# Side-chain swaps in a nanobody against a bacterial luciferase domain-containing protein

The target is a luciferase domain-containing protein from bacteria.

Target sequence: MGDIARAIIAEVMSWPGVTSHPHRFGGVEFTLNHREIGHLHGDRLADLPFPARIRDELIASGRARPHHVLPESGWVSRWIRGPEDVALVIALFRLNYERLARIGKPHLQ

Starting nanobody, numbered sequentially along the chain: EVQLVESGGGVVQPGGSLRLSCAASGFTLSHYLMYWYRQAAGIERELIARIYGSRYIYYVDSVKGRFTISRDNSENTMYLQMNSLRAEDTGLYYCAKDSFSESSGGLVIWGQGTLVTVSS

Co-folded model of the target and the binder:
Amino acid sequence: MGDIARAIIAEVMSWPGVTSHPHRFGGVEFTLNHREIGHLHGDRLADLPFPARIRDELIASGRARPHHVLPESGWVSRWIRGPEDVALVIALFRLNYERLARIGKPHLQ
Amino acid sequence: EVQLVESGGGVVQPGGSLRLSCAASGFTLSHYLMYWYRQAAGIERELIARIYGSRYIYYVDSVKGRFTISRDNSENTMYLQMNSLRAEDTGLYYCAKDSFSESSGGLVIWGQGTLVTVSS
């Protein structure tokens, strides 16, 4: 697990209610209330499930690409080119975290 | 409702300084990627800086070393300290919030802007 993945994991795991499930070979999945926020493949790729309209906006704005294997799904992929991308990836996880927090239960304050 | 209100713009001589504020309401500013953009007449809005949390700050090359983005969590306010101002810094300055609507879309919410004029 590289320095980029460690930075992202440290931030996302600090958010109330988030749990993680390590994958073999450095993959990590983040979950809130039994729903996946998204996951990392090492230091190179983040994949996140969004409703189709949000997916389309993220793709149109250049924030993410269609999922690297399932391009017609509601999933998006964000390739991580280096340390300068860390905040951009964290922001994608935060957007989905906030969406899932509103769906799952009363606002956590 | 989510609102962003910029202030602190004005007229200043080249080499001068201004501090812009972006007061946020309806959300916790530190939970989102926040931006400063500017727009000169006849040109598209240009990103100049962004901040996430306390640690992740980015500046475009044209403002690096002259501008400082920061925030005050107790005031729910983001700032842009602008030093060594130049004529090409003249424009409308906007703050923006990373966001989306589940029903209709939109990934960024904008303030109304504050005018900065750098002239002799």
């Amino acid at each position: 697990m590289g320095d980029i993945a460690r930075a992202i994991i440290a931030e996302v795991m600090s958010w109330p209610g988030v749990t993680s499930h390590p994958h073999r070979f450095g993959g990590v999945e983040f979950t809130l209330n039994h729903r996946e926020i998204g996951h990392l493949h090492g230091d190179r790729l983040a994949d996140l499930p969004f409703p189709a309209r949000i997916r389309d906006e993220l793709i149109a704005s250049g924030r993410a690409r269609p999922h690297h294997v399932l391009p017609e799904s509601g999933w998006v992929s964000r390739w991580i080119r280096g340390p300068e991308d860390v905040a951009l990836v964290i922001a994608l996880f935060r957007l989905n975290y906030e969406r899932l927090a509103r769906i799952g239960k009363p606002h956590l304050q | 409702e989510v609102q962003l209100v910029e202030s602190g713009g004005g007229v200043v001589q080249p080499g001068g300084s201004l501090r812009l504020s972006c007061a946020a309401s309806g959300f916790t500013l530190s939970h989102y990627l926040m931006y400063w953009y500017r727009q000169a007449a006849g040109i598209e809005r240009e990103l100049i800086a962004r901040i996430y949390g306390s640690r992740y700050i980015y500046y475009v090359d044209s403002v690096k070393g002259r501008f400082t983005i920061s925030r005050d969590n107790s005031e729910n306010t983001m700032y842009l300290q602008m030093n060594s101002l130049r004529a090409e810094d003249t424009g409308l300055y906007y703050c923006a919030k990373d966001s989306f609507s589940e029903s209709s879309g939109g990934l960024v919410i904008w303030g109304q802007g504050t005018l900065v004029t750098v002239s002799s």

Every structure here, and every gain, loss or lack of change, is a computed estimate rather than a measurement.

## 1. Variant S104T + V108Y

Predicted affinity is higher with S104T + V108Y, both in the binder's CDR3 loop. V108 has no steady partner, whereas the longer Y108 hydrogen-bonds to target R63. Position 104 makes no lasting contact in either form. In CDR1, Y32 replaces H31 in packing against target R94, and L33 gains contact with target A87 and L88. The new hydrogen bond is a plausible contributor, but neither swap is tested alone. Both are carried forward.

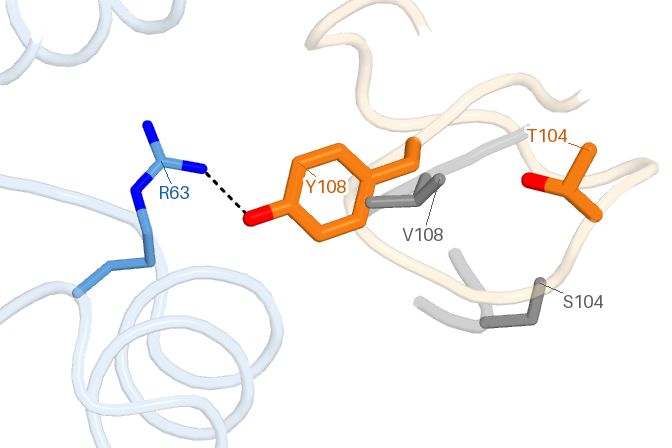
V108Y and S104T with target R63; in the close-ups, old side chains are gray, new ones orange and target residues blue. Throughout, dashed lines are the polar contacts of just the one model drawn; the text follows the consensus of the predictions, so the two can differ.

## 2. Variant F100L

The CDR3 swap F100L is predicted to be beneficial. In the best design so far, F100 rests against target I54 only, while leucine keeps that contact and also meets target L95 and R99. A smaller, branched side chain probably fits between these helical residues better than a flat ring does. L100 is kept.

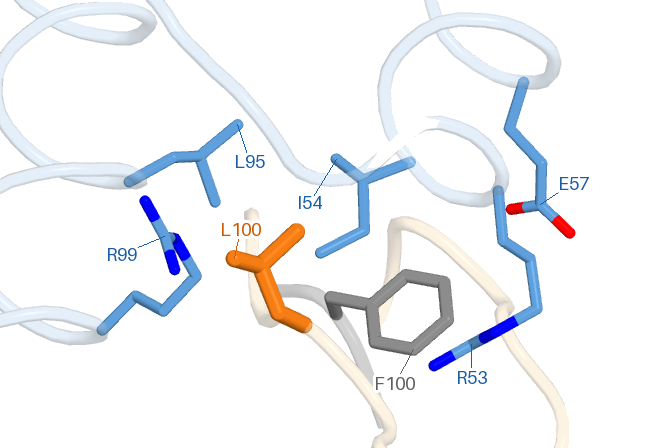
F100L with target R53, I54, E57, L95 and R99.

## 3. Variant Y52W

For Y52W, in CDR2, the predicted effect is negative. Y52 lies against target E11, A87 and I90 and hydrogen-bonds to E11. Tryptophan preserves the packing but not the bond, which suggests that the tyrosine hydroxyl matters. Target R94 also trades its backbone hydrogen bond with binder H31 for a hydrogen bond with binder Y32. The design retains Y52.

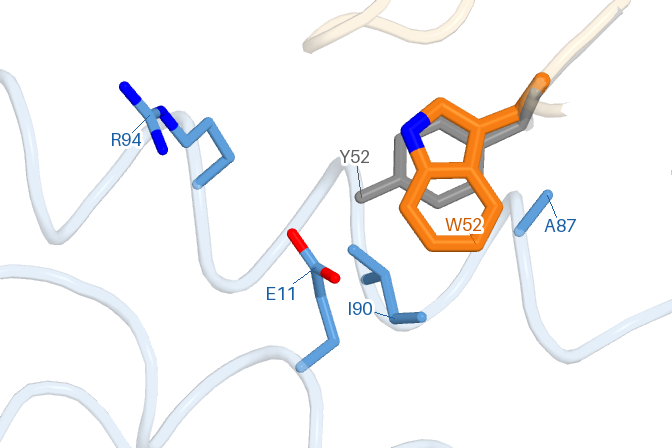
Y52W with target E11, A87, I90 and R94.

## 4. Variant R50I + E102W

R50I + E102W gives much lower predicted affinity. Before the swaps, R50 in CDR2 leans on target L88, and E102 in CDR3 has a backbone hydrogen bond with target R53. The variant cannot be placed reliably on the target, so its contacts are unknown. Isoleucine may lack arginine's reach, or tryptophan may crowd the loop. Neither is adopted.

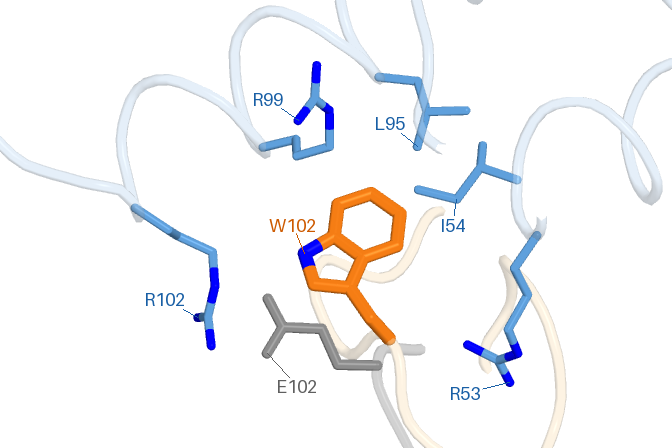
E102W with target R53, I54, L95, R99 and R102.

## 5. Variant H31T + L100F

The pair H31T + L100F is predicted to be strongly deleterious and is dropped. It alters H31, which has a backbone hydrogen bond with target R94, and removes the leucine that meets target I54, L95 and R99. No dependable complex emerges. Undoing variant 2 should cost something, but earlier designs dock with F100, so threonine or the combination may add to the loss.

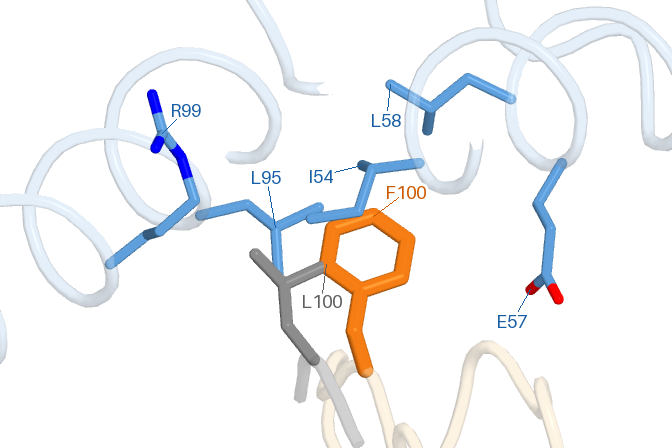
L100F with target I54, E57, L58, L95 and R99.

## 6. Variant H31Q + Y52Q

With H31Q + Y52Q, predicted affinity is far lower than for the best design so far. The binding geometry becomes uncertain, leaving it unclear whether position 31 still bonds to target R94. Glutamine at 52 can donate a hydrogen bond, but it has no ring to lay against target A87 and I90. That is a possible cause, though the swaps are not separated, and both are discarded.

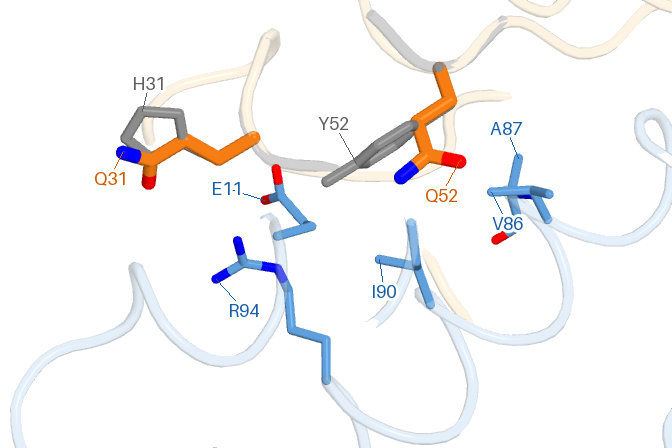
Y52Q and H31Q, laid onto the earlier design's pose, with target E11, V86, A87, I90 and R94.

## 7. Variant Y35Q + E102D

The predicted effect of Y35Q + E102D is strongly negative. Binder Y35 only grazes target R63, and Q35 has no steady partner. D102 forms a salt bridge with target R53 in place of the backbone hydrogen bond, while binder L33 loses target A87 and L88. Y35 may help to position CDR1 despite its slight direct contact. The new salt bridge does not rescue the pair, which is set aside.

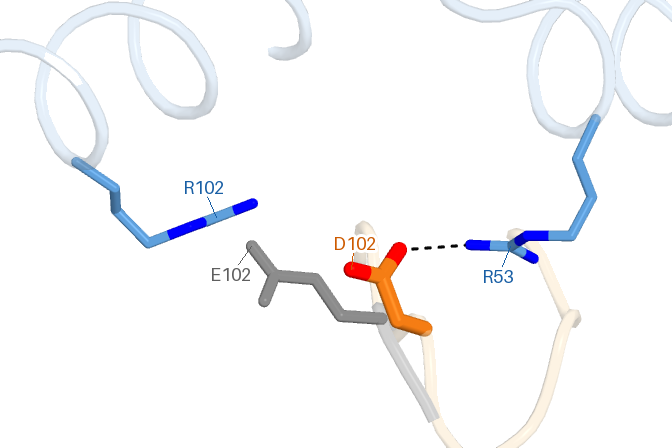
E102D with target R53 and R102.

## 8. Variant Y52N

Y52N alone sharply lowers predicted affinity. No trustworthy arrangement of the two proteins is found, but here the loss belongs to a single position. Asparagine is polar and short, and probably can neither reach target E11 nor cover target A87 and I90 as tyrosine does. Y52 stays.

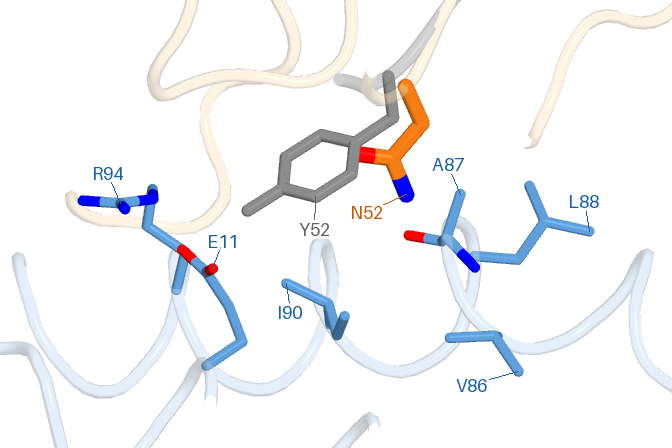
Y52N, laid onto the earlier design's pose, with target E11, V86, A87, L88, I90 and R94.

## 9. Variant R50L + Y56F

Two CDR2 swaps, R50L + Y56F, are together predicted to be highly deleterious. R50 normally contacts target L88, and Y56 covers target V86 and A87; the variant's own contacts cannot be assigned. As in variant 4, a hydrophobic replacement for R50 accompanies a large loss, hinting that its length or charge matters. The missing Y56 hydroxyl could also contribute. Neither swap is kept.

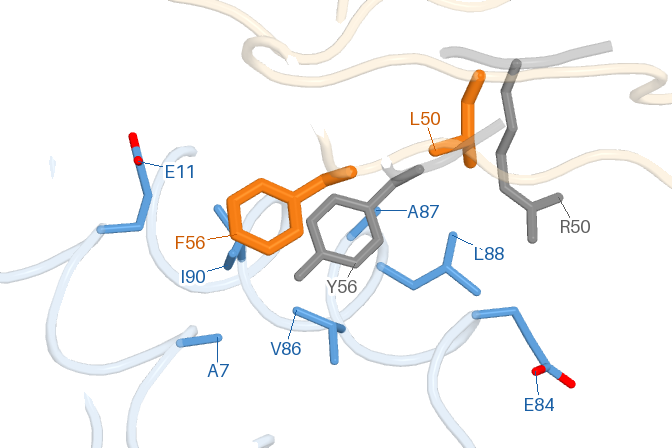
Y56F and R50L with target A7, E11, E84, V86, A87, L88 and I90.

## 10. Variant L100Y + E102D

Predicted affinity is much lower for L100Y + E102D, and the pair is rejected. The complex is too uncertain to interpret directly. A ring at 100 may fit poorly among target I54, L95 and R99, in line with variant 2. However, E102D changes the residue bonded to target R53 and also features in the loss in variant 7, so either swap could be responsible.

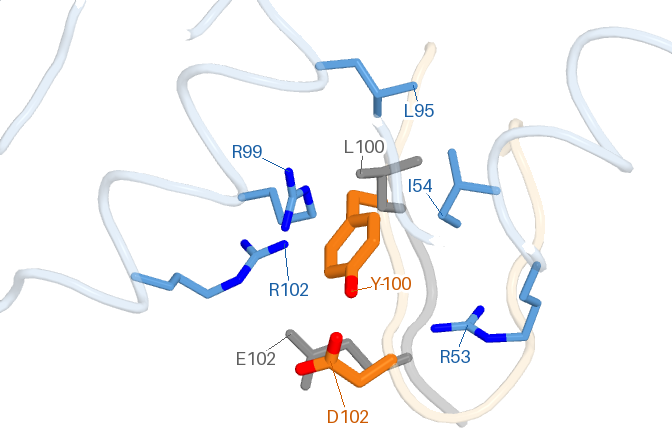
L100Y and E102D with target R53, I54, L95, R99 and R102.

## 11. Variant Y52I + Y108D

Y52I + Y108D has a large negative predicted effect. It removes the tyrosines that hydrogen-bond to target E11 and R63, respectively, and leaves no credible docked structure. Isoleucine has no polar group to offer E11. Aspartate could in principle pair with R63, but it is much shorter than tyrosine. Both tyrosines remain in the design.

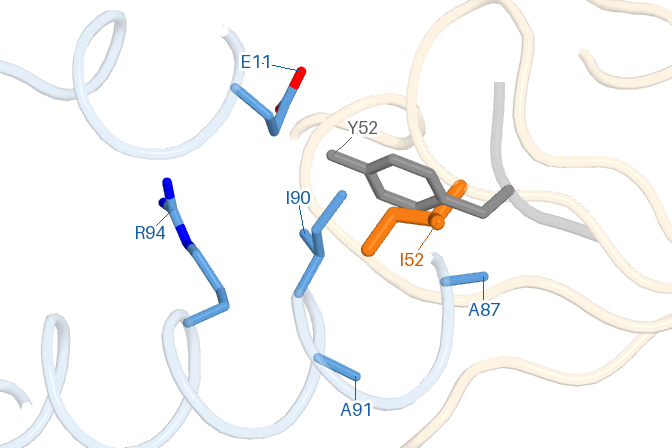
Y52I with target E11, A87, I90, A91 and R94.

## 12. Variant H31R + E102V

H31R + E102V is predicted to be neutral. R31 keeps the backbone hydrogen bond with target R94, as a main-chain interaction often can when the side chain changes. V102 loses steady contact with the target, suggesting that the bond to target R53 is dispensable, unless R31 compensates. The best design so far is unchanged.

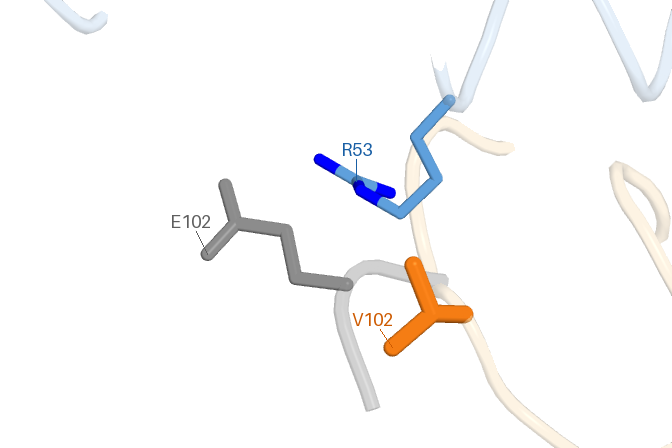
E102V with target R53, the old binder laid onto the new pose.

## 13. Variant H31Y + Y32Q

Predicted affinity stays about the same with the CDR1 swaps H31Y + Y32Q. Y31 gives up the backbone hydrogen bond but settles against target W15 and R94. Q32 preserves the hydrogen bond to target E98 while losing the ring's packing with R94 and E98. Gains and losses may cancel, and the pair is not carried forward.

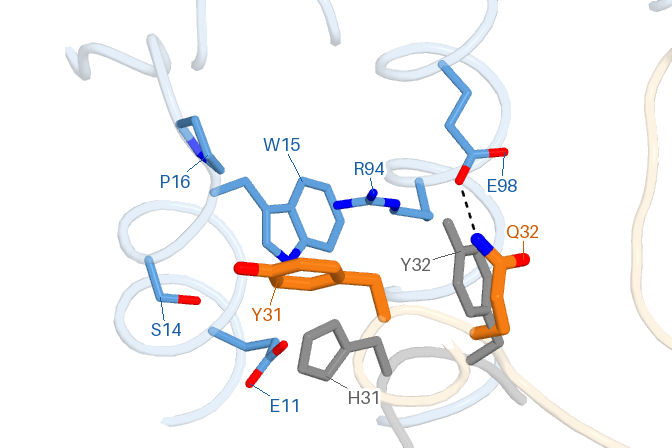
H31Y and Y32Q with target E11, S14, W15, P16, R94 and E98.

## 14. Variant K97R + E102D

In CDR3, K97R + E102D is predicted to be deleterious, although both swaps conserve charge. The faint contact of K97 with target E98 does not persist with arginine, and D102 merely brushes target R53. Binder H31 also loses its backbone hydrogen bond with target R94, so altered side-chain size may shift the loops. Both swaps are left behind.

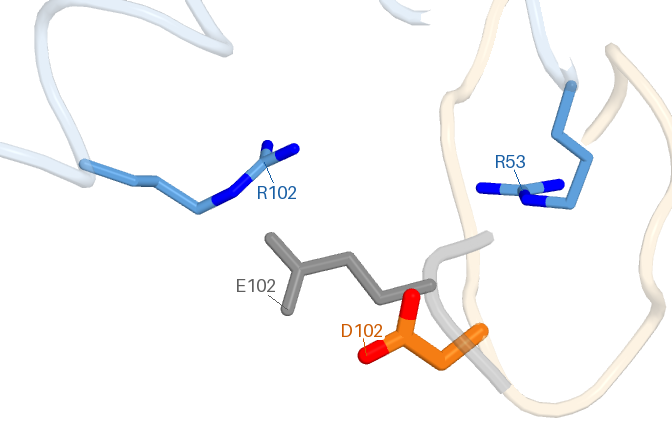
E102D with target R53 and R102.

## 15. Variant H31D + S101V

The predicted effect of H31D + S101V is positive. D31 keeps the backbone hydrogen bond with target R94, position 101 has no steady target contact before or after, and binder E102 loses its backbone bond to target R53. These contacts do not explain the gain. Aspartate might complement the charge of R94, or valine might stiffen CDR3. Both swaps enter the best design so far.

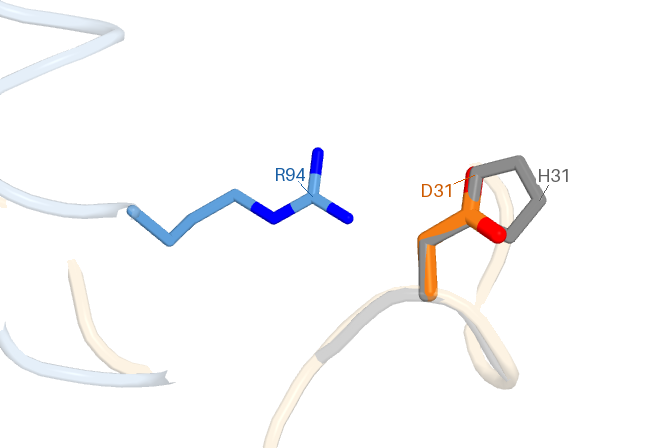
H31D with target R94.

## 16. Variant Y52V + L107Q

Against that updated design, Y52V + L107Q has far lower predicted affinity and is not retained. Its placement on the target is unresolved. Valine lacks the ring and hydroxyl with which Y52 engages target E11, A87 and I90. Glutamine puts a polar group where L107 nestles against target E57 and L58. Either change could account for the loss.

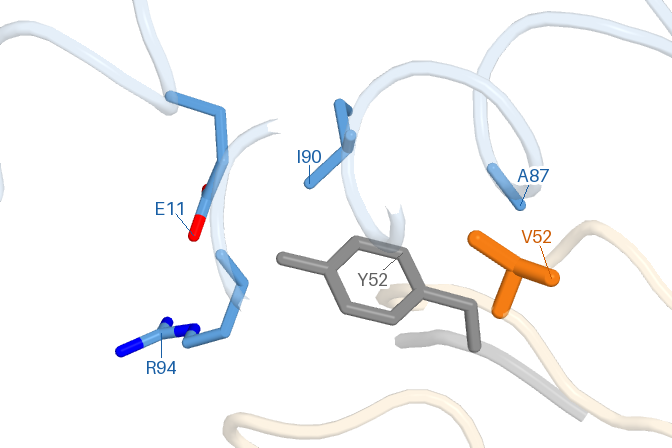
Y52V, laid onto the earlier design's pose, with target E11, A87, I90 and R94.

## 17. Variant D31Y + Y56V

D31Y + Y56V is predicted to be strongly deleterious. Y31 again exchanges the backbone hydrogen bond for packing with target W15 and R94, while V56 loses the contacts with target V86 and A87. Binder I57 now meets target A87 and L88, and binder L33 loses A87. Since Y31 is tolerated in variant 13, the missing ring at 56 is a reasonable suspect, but giving up D31 may also cost. Neither swap is kept.

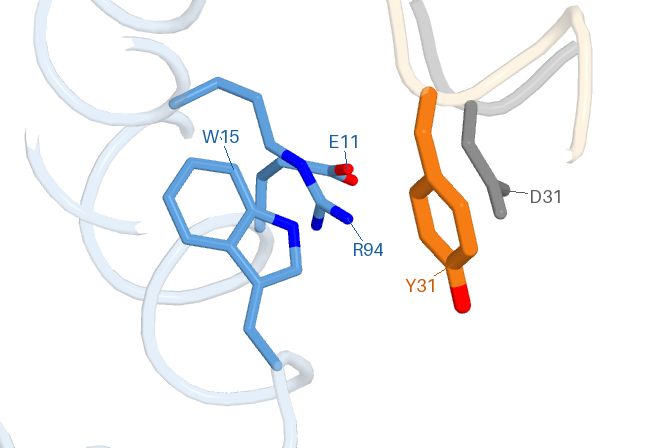
D31Y with target E11, W15 and R94.

## The final design and what the target wants

The best design overall is variant 15, carrying H31D + F100L + S101V + S104T + V108Y. Its predicted affinity is much higher than that of the starting nanobody, and its interface is modelled with moderate confidence.

Final sequence: EVQLVESGGGVVQPGGSLRLSCAASGFTLSDYLMYWYRQAAGIERELIARIYGSRYIYYVDSVKGRFTISRDNSENTMYLQMNSLRAEDTGLYYCAKDSLVESTGGLYIWGQGTLVTVSS

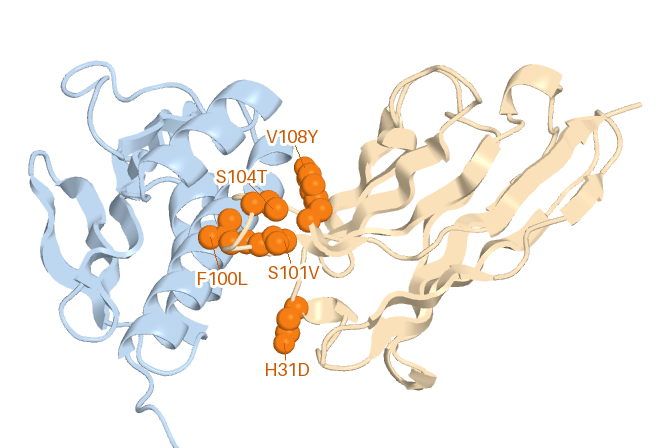
The final complex, with the target pale blue, the binder pale orange and side chains that differ from the start as orange spheres.

The predictions favor a binder that covers nonpolar patches on the target's helices and pairs with the charged residues around them. The clearest preferences, each supported by single swaps, are tyrosine at 52, whose ring meets target A87 and I90 while it bonds to E11, and leucine over phenylalanine at 100, among target I54, L95 and R99.

Further packing comes from binder L33, R50 and Y56 along target V86, A87, L88 and A91, and from binder L107 against target E57 and L58. Binder D31 and Y32 hydrogen-bond to target R94 and E98, respectively, and binder D98 and E102 form salt bridges with target R63 and R102. The pairs T104 with Y108 and D31 with V101 are favored as pairs, and the bond from Y108 to target R63 is not among the final contacts.

Position 31 appears to accept varied side chains. The predictions argue against replacing Y52 or returning a ring to 100. More tentatively, because the evidence comes from paired swaps, they disfavor hydrophobic replacements for R50, changes to Y35 or Y56, and shortening E102 to aspartate.